# Shaping a nanobody against a SnoaL-like polyketide cyclase

How does a binder grip a surface that mixes greasy side chains with charges and polar backbone? This site on a bacterial SnoaL-like polyketide cyclase presents that mixture across strands, helices and a turn. Burying hydrocarbon is favorable, but burying a polar group without a partner is costly.

Target: MKGFEGYMGVLAMMRGAMPDIQWKIEETISEGDKILVRYTMTGTQTQPLMGMPATGKKICVTAMNIYEFKDGKIIREHGLPDMFSLLMQLGVIPVPGQ

Starting nanobody: QVQLQESGGGLVQPGGSLRLSCAASGFTDDILLERWYRQAPGEEREFVAFIIVIGGVTNYADSVKGRFTISRDNGKNTLYLQMNSLKPEDTAVYFCVADSPFSPPSWGQGTQVTVSS

Backbone model:
């Protein structure tokens, strides 16, 4: 199963919704052909995202991804973004305790 | 976007040494690893070495192991390749490459290394 094509589709979707999106790699842990990456992504939702109209809101969200490499290329990706934080920051779901 | 500029290539006799540099400018926060590739005339590009930017883990092609050393000065955003015990078969254009998991790779323009008596 090739999860990398699905991953590239998610990146394109995020860039489409947030043209100013940036990623900052915060830390890595490597073992063999695998690299765990913790990163922060920042952007402004100025275009629709997953059926949601543009909110104009800025986000700062943490994620962790495992990347597997072969011959210098990423061949597999397994990611765990903080989706709850993303949806709260976009105003799609309420902030807890409010 | 990152821009890469190699330097340090030149003409050297067999057994000699060279140190290549690759200065990165622009946005570098999303770079996971950096690589050296080389391309001899009429050949495909060949992997030489990589370094993971955070943590400094390195890897080398078998053909250069023990002779070449990759390193990075993260404060200067500059990648290095120390090449020792050079052989005529090391003659090539050497490229630095910055890899991000979030965008296509960025390539430098290359620097010529020629090993000849």

Binding is judged here by scoring predicted structures, so structures and outcomes alike are computed, not measured. Each step mutates the best design so far, the parent. Numbering is sequential along each chain, not an antibody scheme, and residues are the nanobody's unless marked as the target's.

## 1. D29R+D30K

In CDR1, D29 lies against target K24 and hydrogen-bonds backbone to backbone with target I25, while D30 rests on target W23. What does reversing both charges do?

The modelled interface deteriorates sharply, leaving no reliable pose. Positive charge near target K24 may be unwelcome.

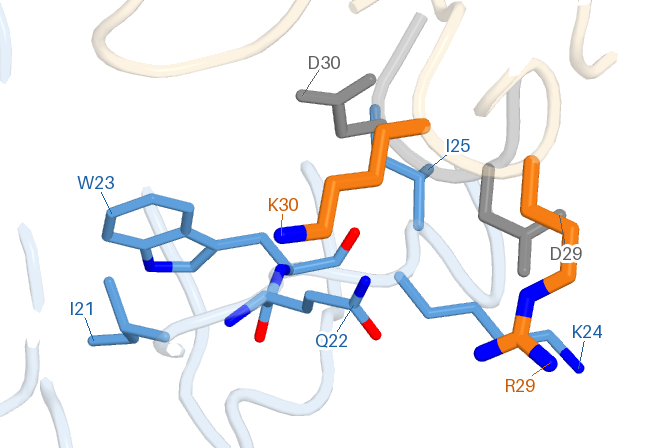
D29R+D30K laid onto the parent's pose near target W23, K24 and I25, with old side chains gray, new ones orange and target residues blue. Only one of the repeated predictions is pictured each time, with dashes for its possible hydrogen bonds; the description keeps to bonds found in a majority of the models.

## 2. F27L+F102Y

F27 in CDR1 contacts target Q22 and W23. F102 in CDR3 nestles among target W23, I25 and Y39, its backbone bonded to target R15. Can one ring go and the other gain a hydroxyl?

The variant is predicted to bind far worse. With no dependable pose, neither mutation can be singled out.

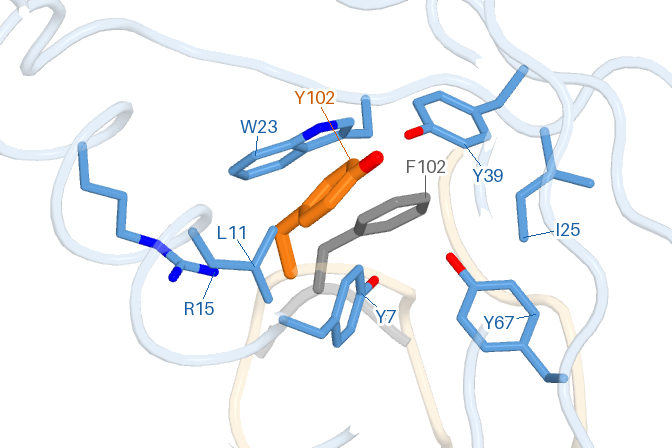
F102Y laid onto the parent's pose among target R15, W23, I25 and Y39.

## 3. I31Y+I54Y

I31 only grazes target I25. I54 in CDR2 presses on that residue, and its backbone bonds to target T28. Do tyrosines suit these positions?

The modelled interface deteriorates. Y31 stays marginal, while Y54 contacts target I25 and T28 and bonds to the former's backbone. Losing the bond to target T28 may outweigh that gain.

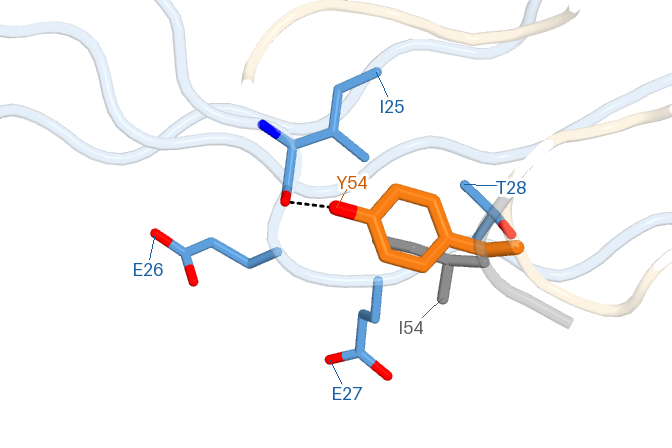
I54Y beside target I25 through T28.

## 4. F27V+I31R

F27 leans on target Q22 and W23, and I31 brushes target I25. What follows from shrinking one and charging the other?

Predicted binding is far worse, with no settled pose. The lost ring or the added charge could be responsible.

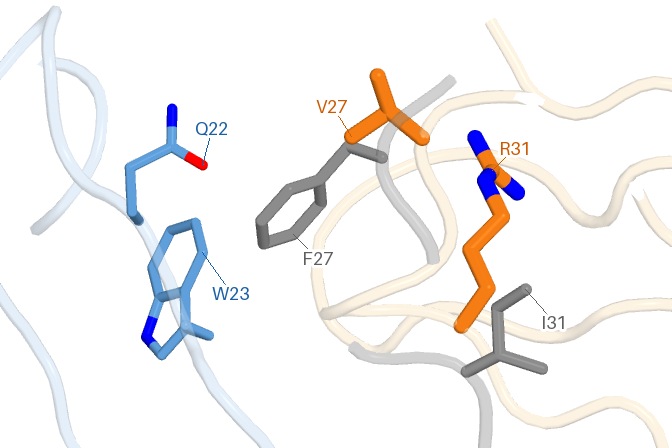
F27V+I31R with target Q22 and W23.

## 5. F27H+V57N

F27 meets target Q22 and W23, while V57 in CDR2 skims target S30. How do polar replacements fare?

The modelled interface holds about level. H27 keeps contact with target Q22 and bonds to the backbone of target W23, and N57 bonds to target S30. These bonds may merely repay the water they displace. The parent stays.

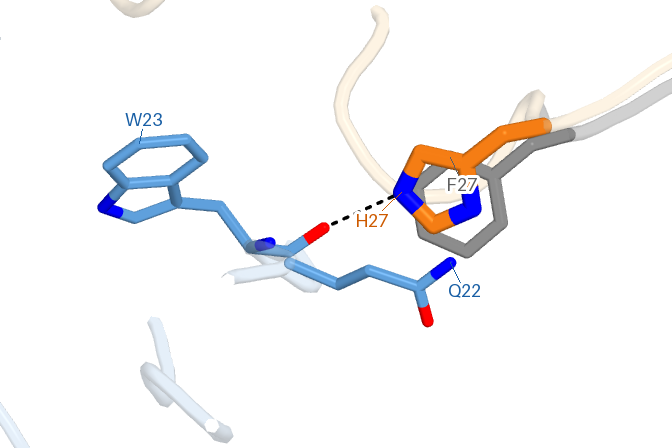
F27H beside target Q22 and W23.

## 6. D30P+F102L

D30 and F102 both touch target W23, and F102 also reaches target I25 and Y39. Can proline and leucine stand in?

This pair is predicted to bind far worse and finds no convincing pose. Proline may distort CDR1, or leucine may underfill the ring's space.

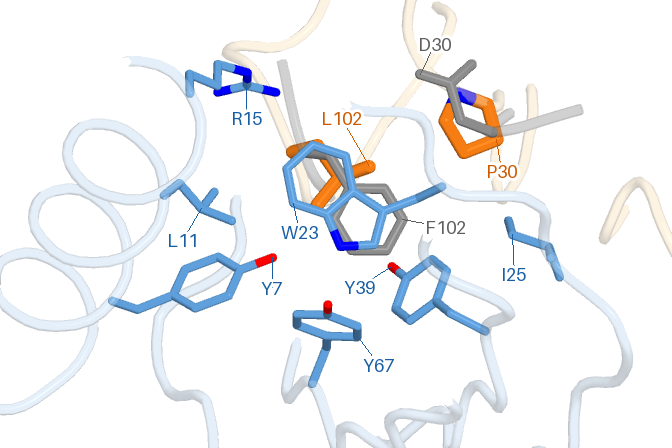
D30P+F102L with target R15, W23, I25 and Y39.

## 7. L32F+L33F

In CDR1, L32 sits among target I25, I35, V37 and F69, and L33 also contacts target F69. How does this hydrophobic patch respond to larger side chains?

The modelled interface deteriorates severely, and the pose becomes uncertain. Two rigid rings probably overcrowd the space.

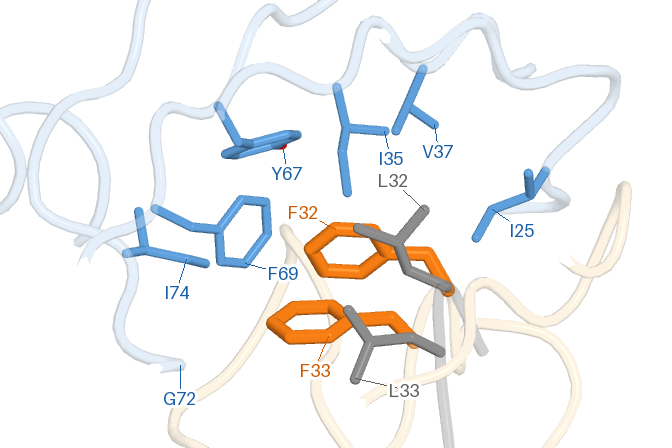
L32F+L33F with target I25, I35, V37 and F69.

## 8. I31L+F102I

I31 is peripheral to target I25, whereas F102 lies against target W23, I25 and Y39. Is staying hydrophobic enough?

The variant is predicted to bind much worse, with no trustworthy pose. Since I31 contributes little contact, losing the flat ring at 102 is the likelier cause.

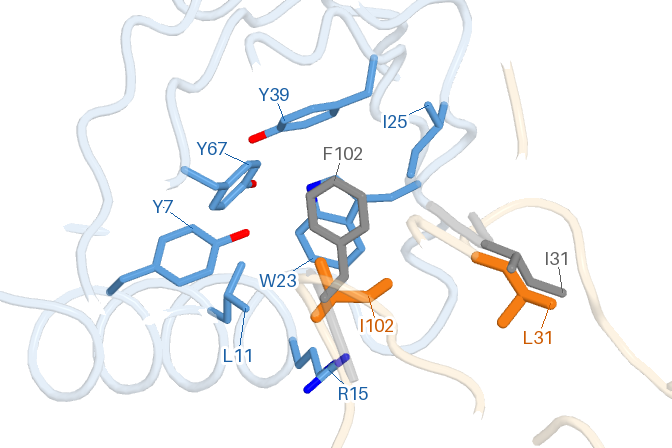
I31L+F102I with target W23, I25 and Y39.

## 9. F27W+S103Q

F27 contacts target Q22 and W23, and S103 in CDR3 just reaches target R15. What does enlarging both do?

The modelled interface improves, and this becomes the parent. Yet W27 holds no steady contact and Q103 still only grazes target R15. Framework F47 now settles against target D71 and G72, perhaps through a shift in pose. The mutated residues' own contacts do not explain the gain.

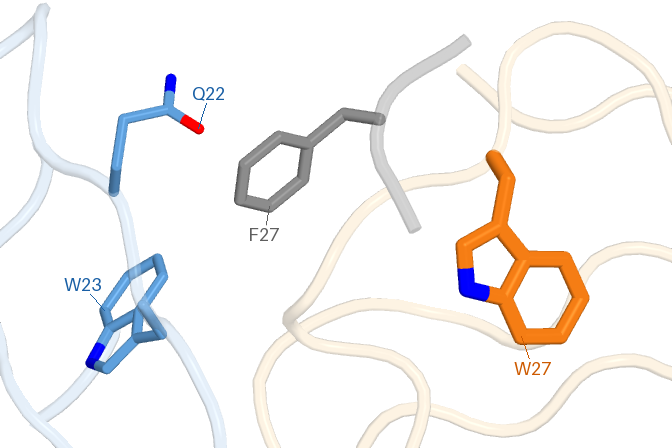
F27W with target Q22 and W23.

## 10. D29F+S100Y

D29 lies on target K24 and pairs its backbone with target I25, while S100 in CDR3 has no steady partner. What do rings bring here?

Predicted binding becomes far worse. F29 keeps both interactions and Y100 brushes target I74. W27 engages target Q22 and W23, and P101 meets target I25, but F47 leaves target D71 and G72. That loss may matter, as may removing a negative charge beside target K24.

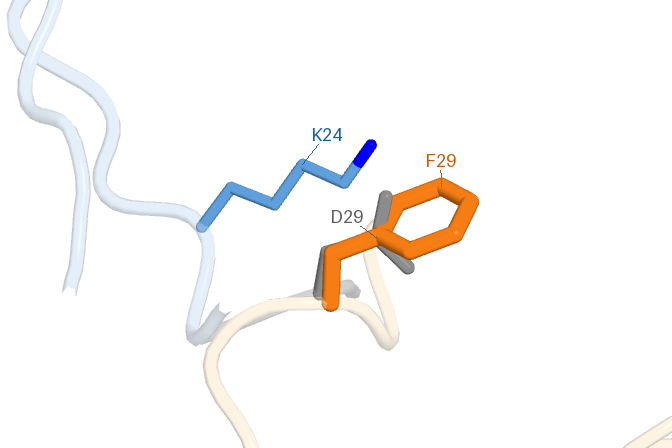
D29F beside target K24.

## 11. L33F+F102Y

L33 rests on target F69, and F102 on target W23 and Y39. How does this pairing of rings fare?

The modelled interface deteriorates greatly. Y102 keeps its contacts and adds target L11, but F33 moves to target I74, while F50 in CDR2 meets target F69. That rearrangement suggests a poor fit at 33.

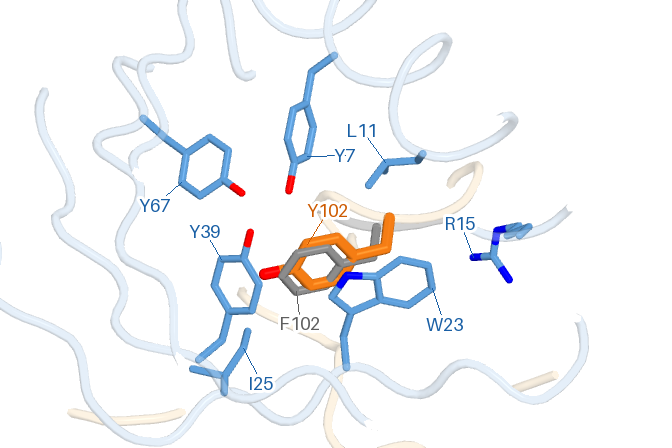
F102Y among target L11, R15, W23 and Y39.

## 12. R35L+F50Y

R35 and F50 both contact target G72, and R35 also bonds to its backbone. What happens when the charge goes and the ring gains a hydroxyl?

The variant is predicted to bind better and becomes the parent. L35 stays against target G72, Y50 lightly touches target I35 and G72, and framework Y37 gains a bond to the backbone of target D71. A compact, neutral leucine may let the turn sit closer, though either mutation could be responsible.

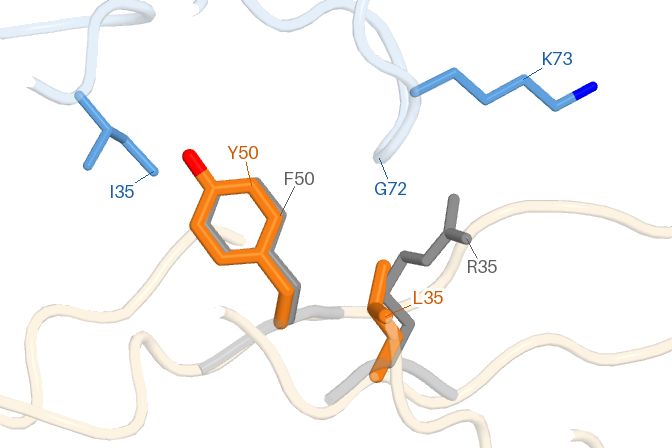
R35L+F50Y near target I35, G72 and K73.

## 13. L32K+Y50L

L32 occupies the patch of target I25, I35, V37 and F69, while Y50 skims target I35 and G72. Can lysine and leucine take over?

The modelled interface deteriorates drastically, with no credible pose. Burying lysine's charge among hydrocarbons is probably costly.

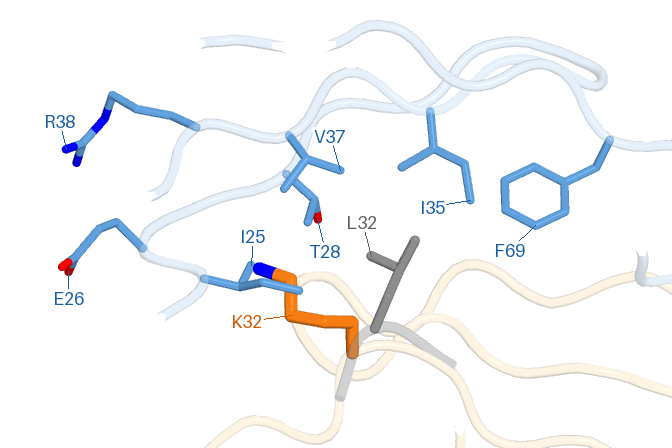
L32K laid onto the parent's pose among target I25, I35, V37 and F69.

## 14. L32R+N59R

L32 fills that same patch, and N59 in CDR2 grazes target D33. What do two arginines offer?

They are predicted to bind far worse, again without a reliable pose. Any attraction to target D33 seems unable to repay a buried charge at 32.

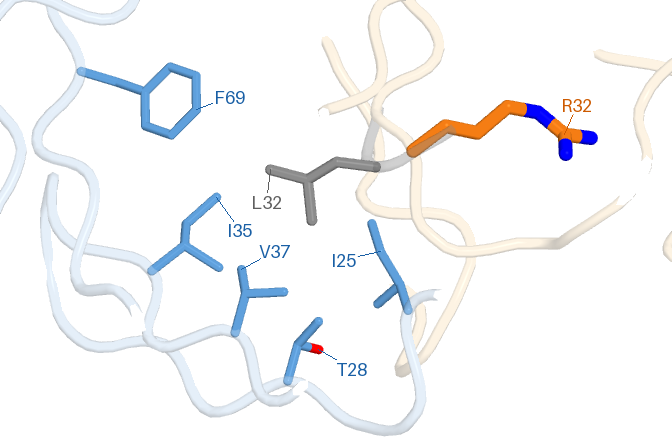
L32R laid onto the parent's pose among target I25, I35, V37 and F69.

## 15. Y50L+F102L

Y50 lightly touches target I35 and G72, and F102 lies against target W23 and Y39. Can leucine replace both rings?

The modelled interface deteriorates steeply. L50 grazes only target G72, while L102 keeps the ring's partners and adds target L11. Contacts alone explain little, but leucine may match these aromatic neighbors less closely.

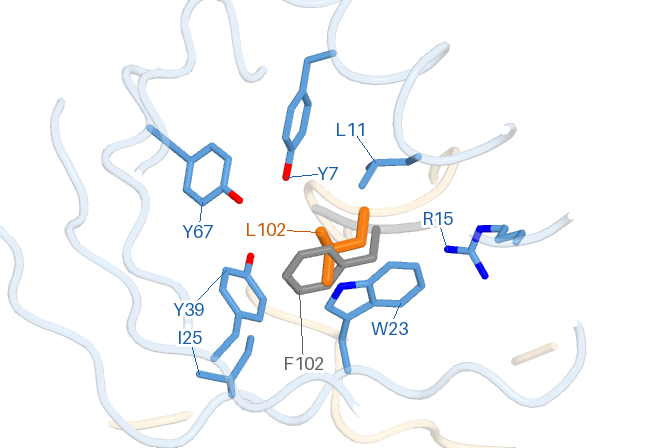
F102L among target L11, R15, W23 and Y39.

## 16. D30G+N59L

D30 rests on target W23, and N59 barely reaches target D33. How much do these polar side chains matter?

The variant is predicted to bind much worse. G30 merely brushes target W23 and I25, and L59 has no steady contact. Glycine probably sacrifices packing and loosens CDR1.

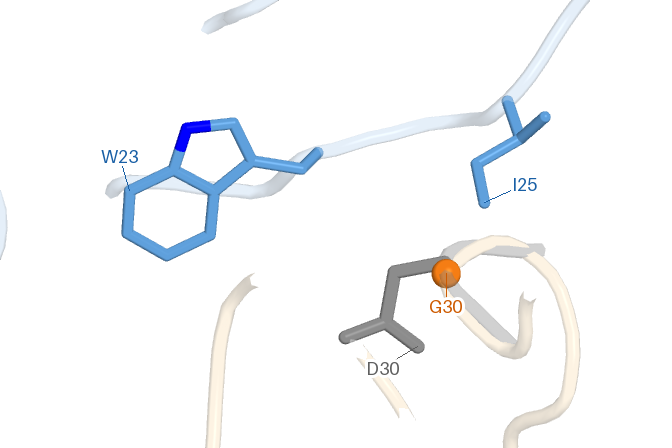
D30G near target W23 and I25.

## 17. I52V+F102Y

I52 in CDR2 contacts target T28 and I35, and F102 meets target W23 and Y39. What comes of removing a methyl and adding a hydroxyl?

Predicted binding is about unchanged, so the parent stays. Both positions keep their partners, Y102 adds target I25, and V57 settles on target S30. Tyrosine thus seems tolerable at 102, pointing toward F27L and L33F as the liabilities in steps 2 and 11.

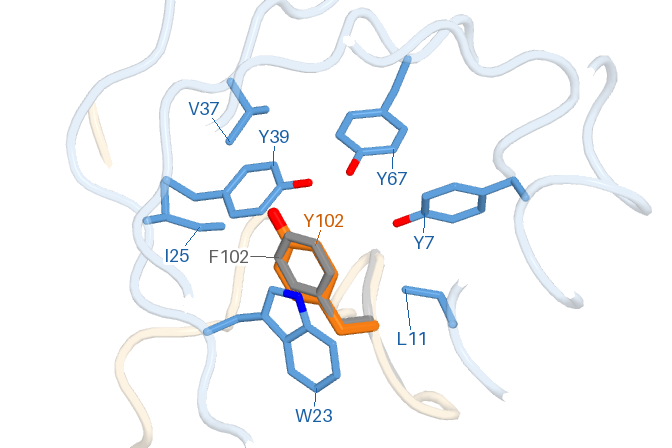
F102Y among target W23, I25 and Y39.

## What this target wants

The best design comes from step 12. It carries F27W+R35L+F50Y+S103Q and is predicted to bind better than the start, with a confidently modelled interface.

Final nanobody: QVQLQESGGGLVQPGGSLRLSCAASGWTDDILLELWYRQAPGEEREFVAYIIVIGGVTNYADSVKGRFTISRDNGKNTLYLQMNSLKPEDTAVYFCVADSPFQPPSWGQGTQVTVSS

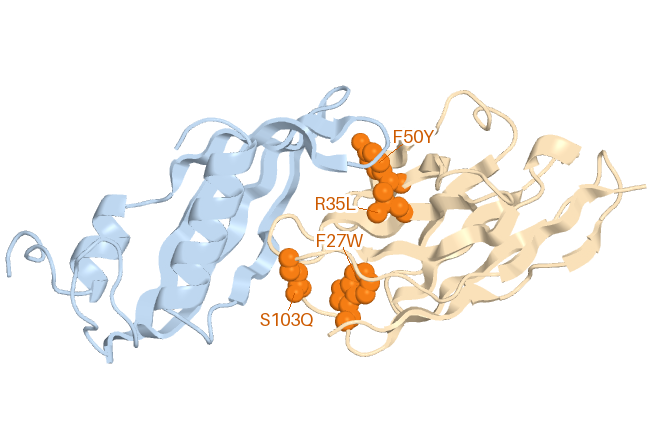
The final complex, with the target pale blue, the nanobody pale orange and side chains that differ from the start as orange spheres.

The predictions favor leucines at 32 and 33 on the hydrophobic patch around target F69, and an aromatic ring at 102 against target W23 and Y39. Aspartates at 29 and 30 suit target K24 and W23, while branched hydrophobic residues at 52 and 54 cover target T28, I35 and I25. Backbone bonds from D29, I54, P101 and F102 reach target I25, T28, Y7 and R15, respectively. At the target's D71–G72 turn, the favored arrangement is L35 with framework Y37 and F47.

The predictions argue against charge at 32, extra bulk at 32 and 33, aliphatic residues at 27 or 102, and replacing either aspartate. Because mutations come in pairs, each of these preferences remains an inference.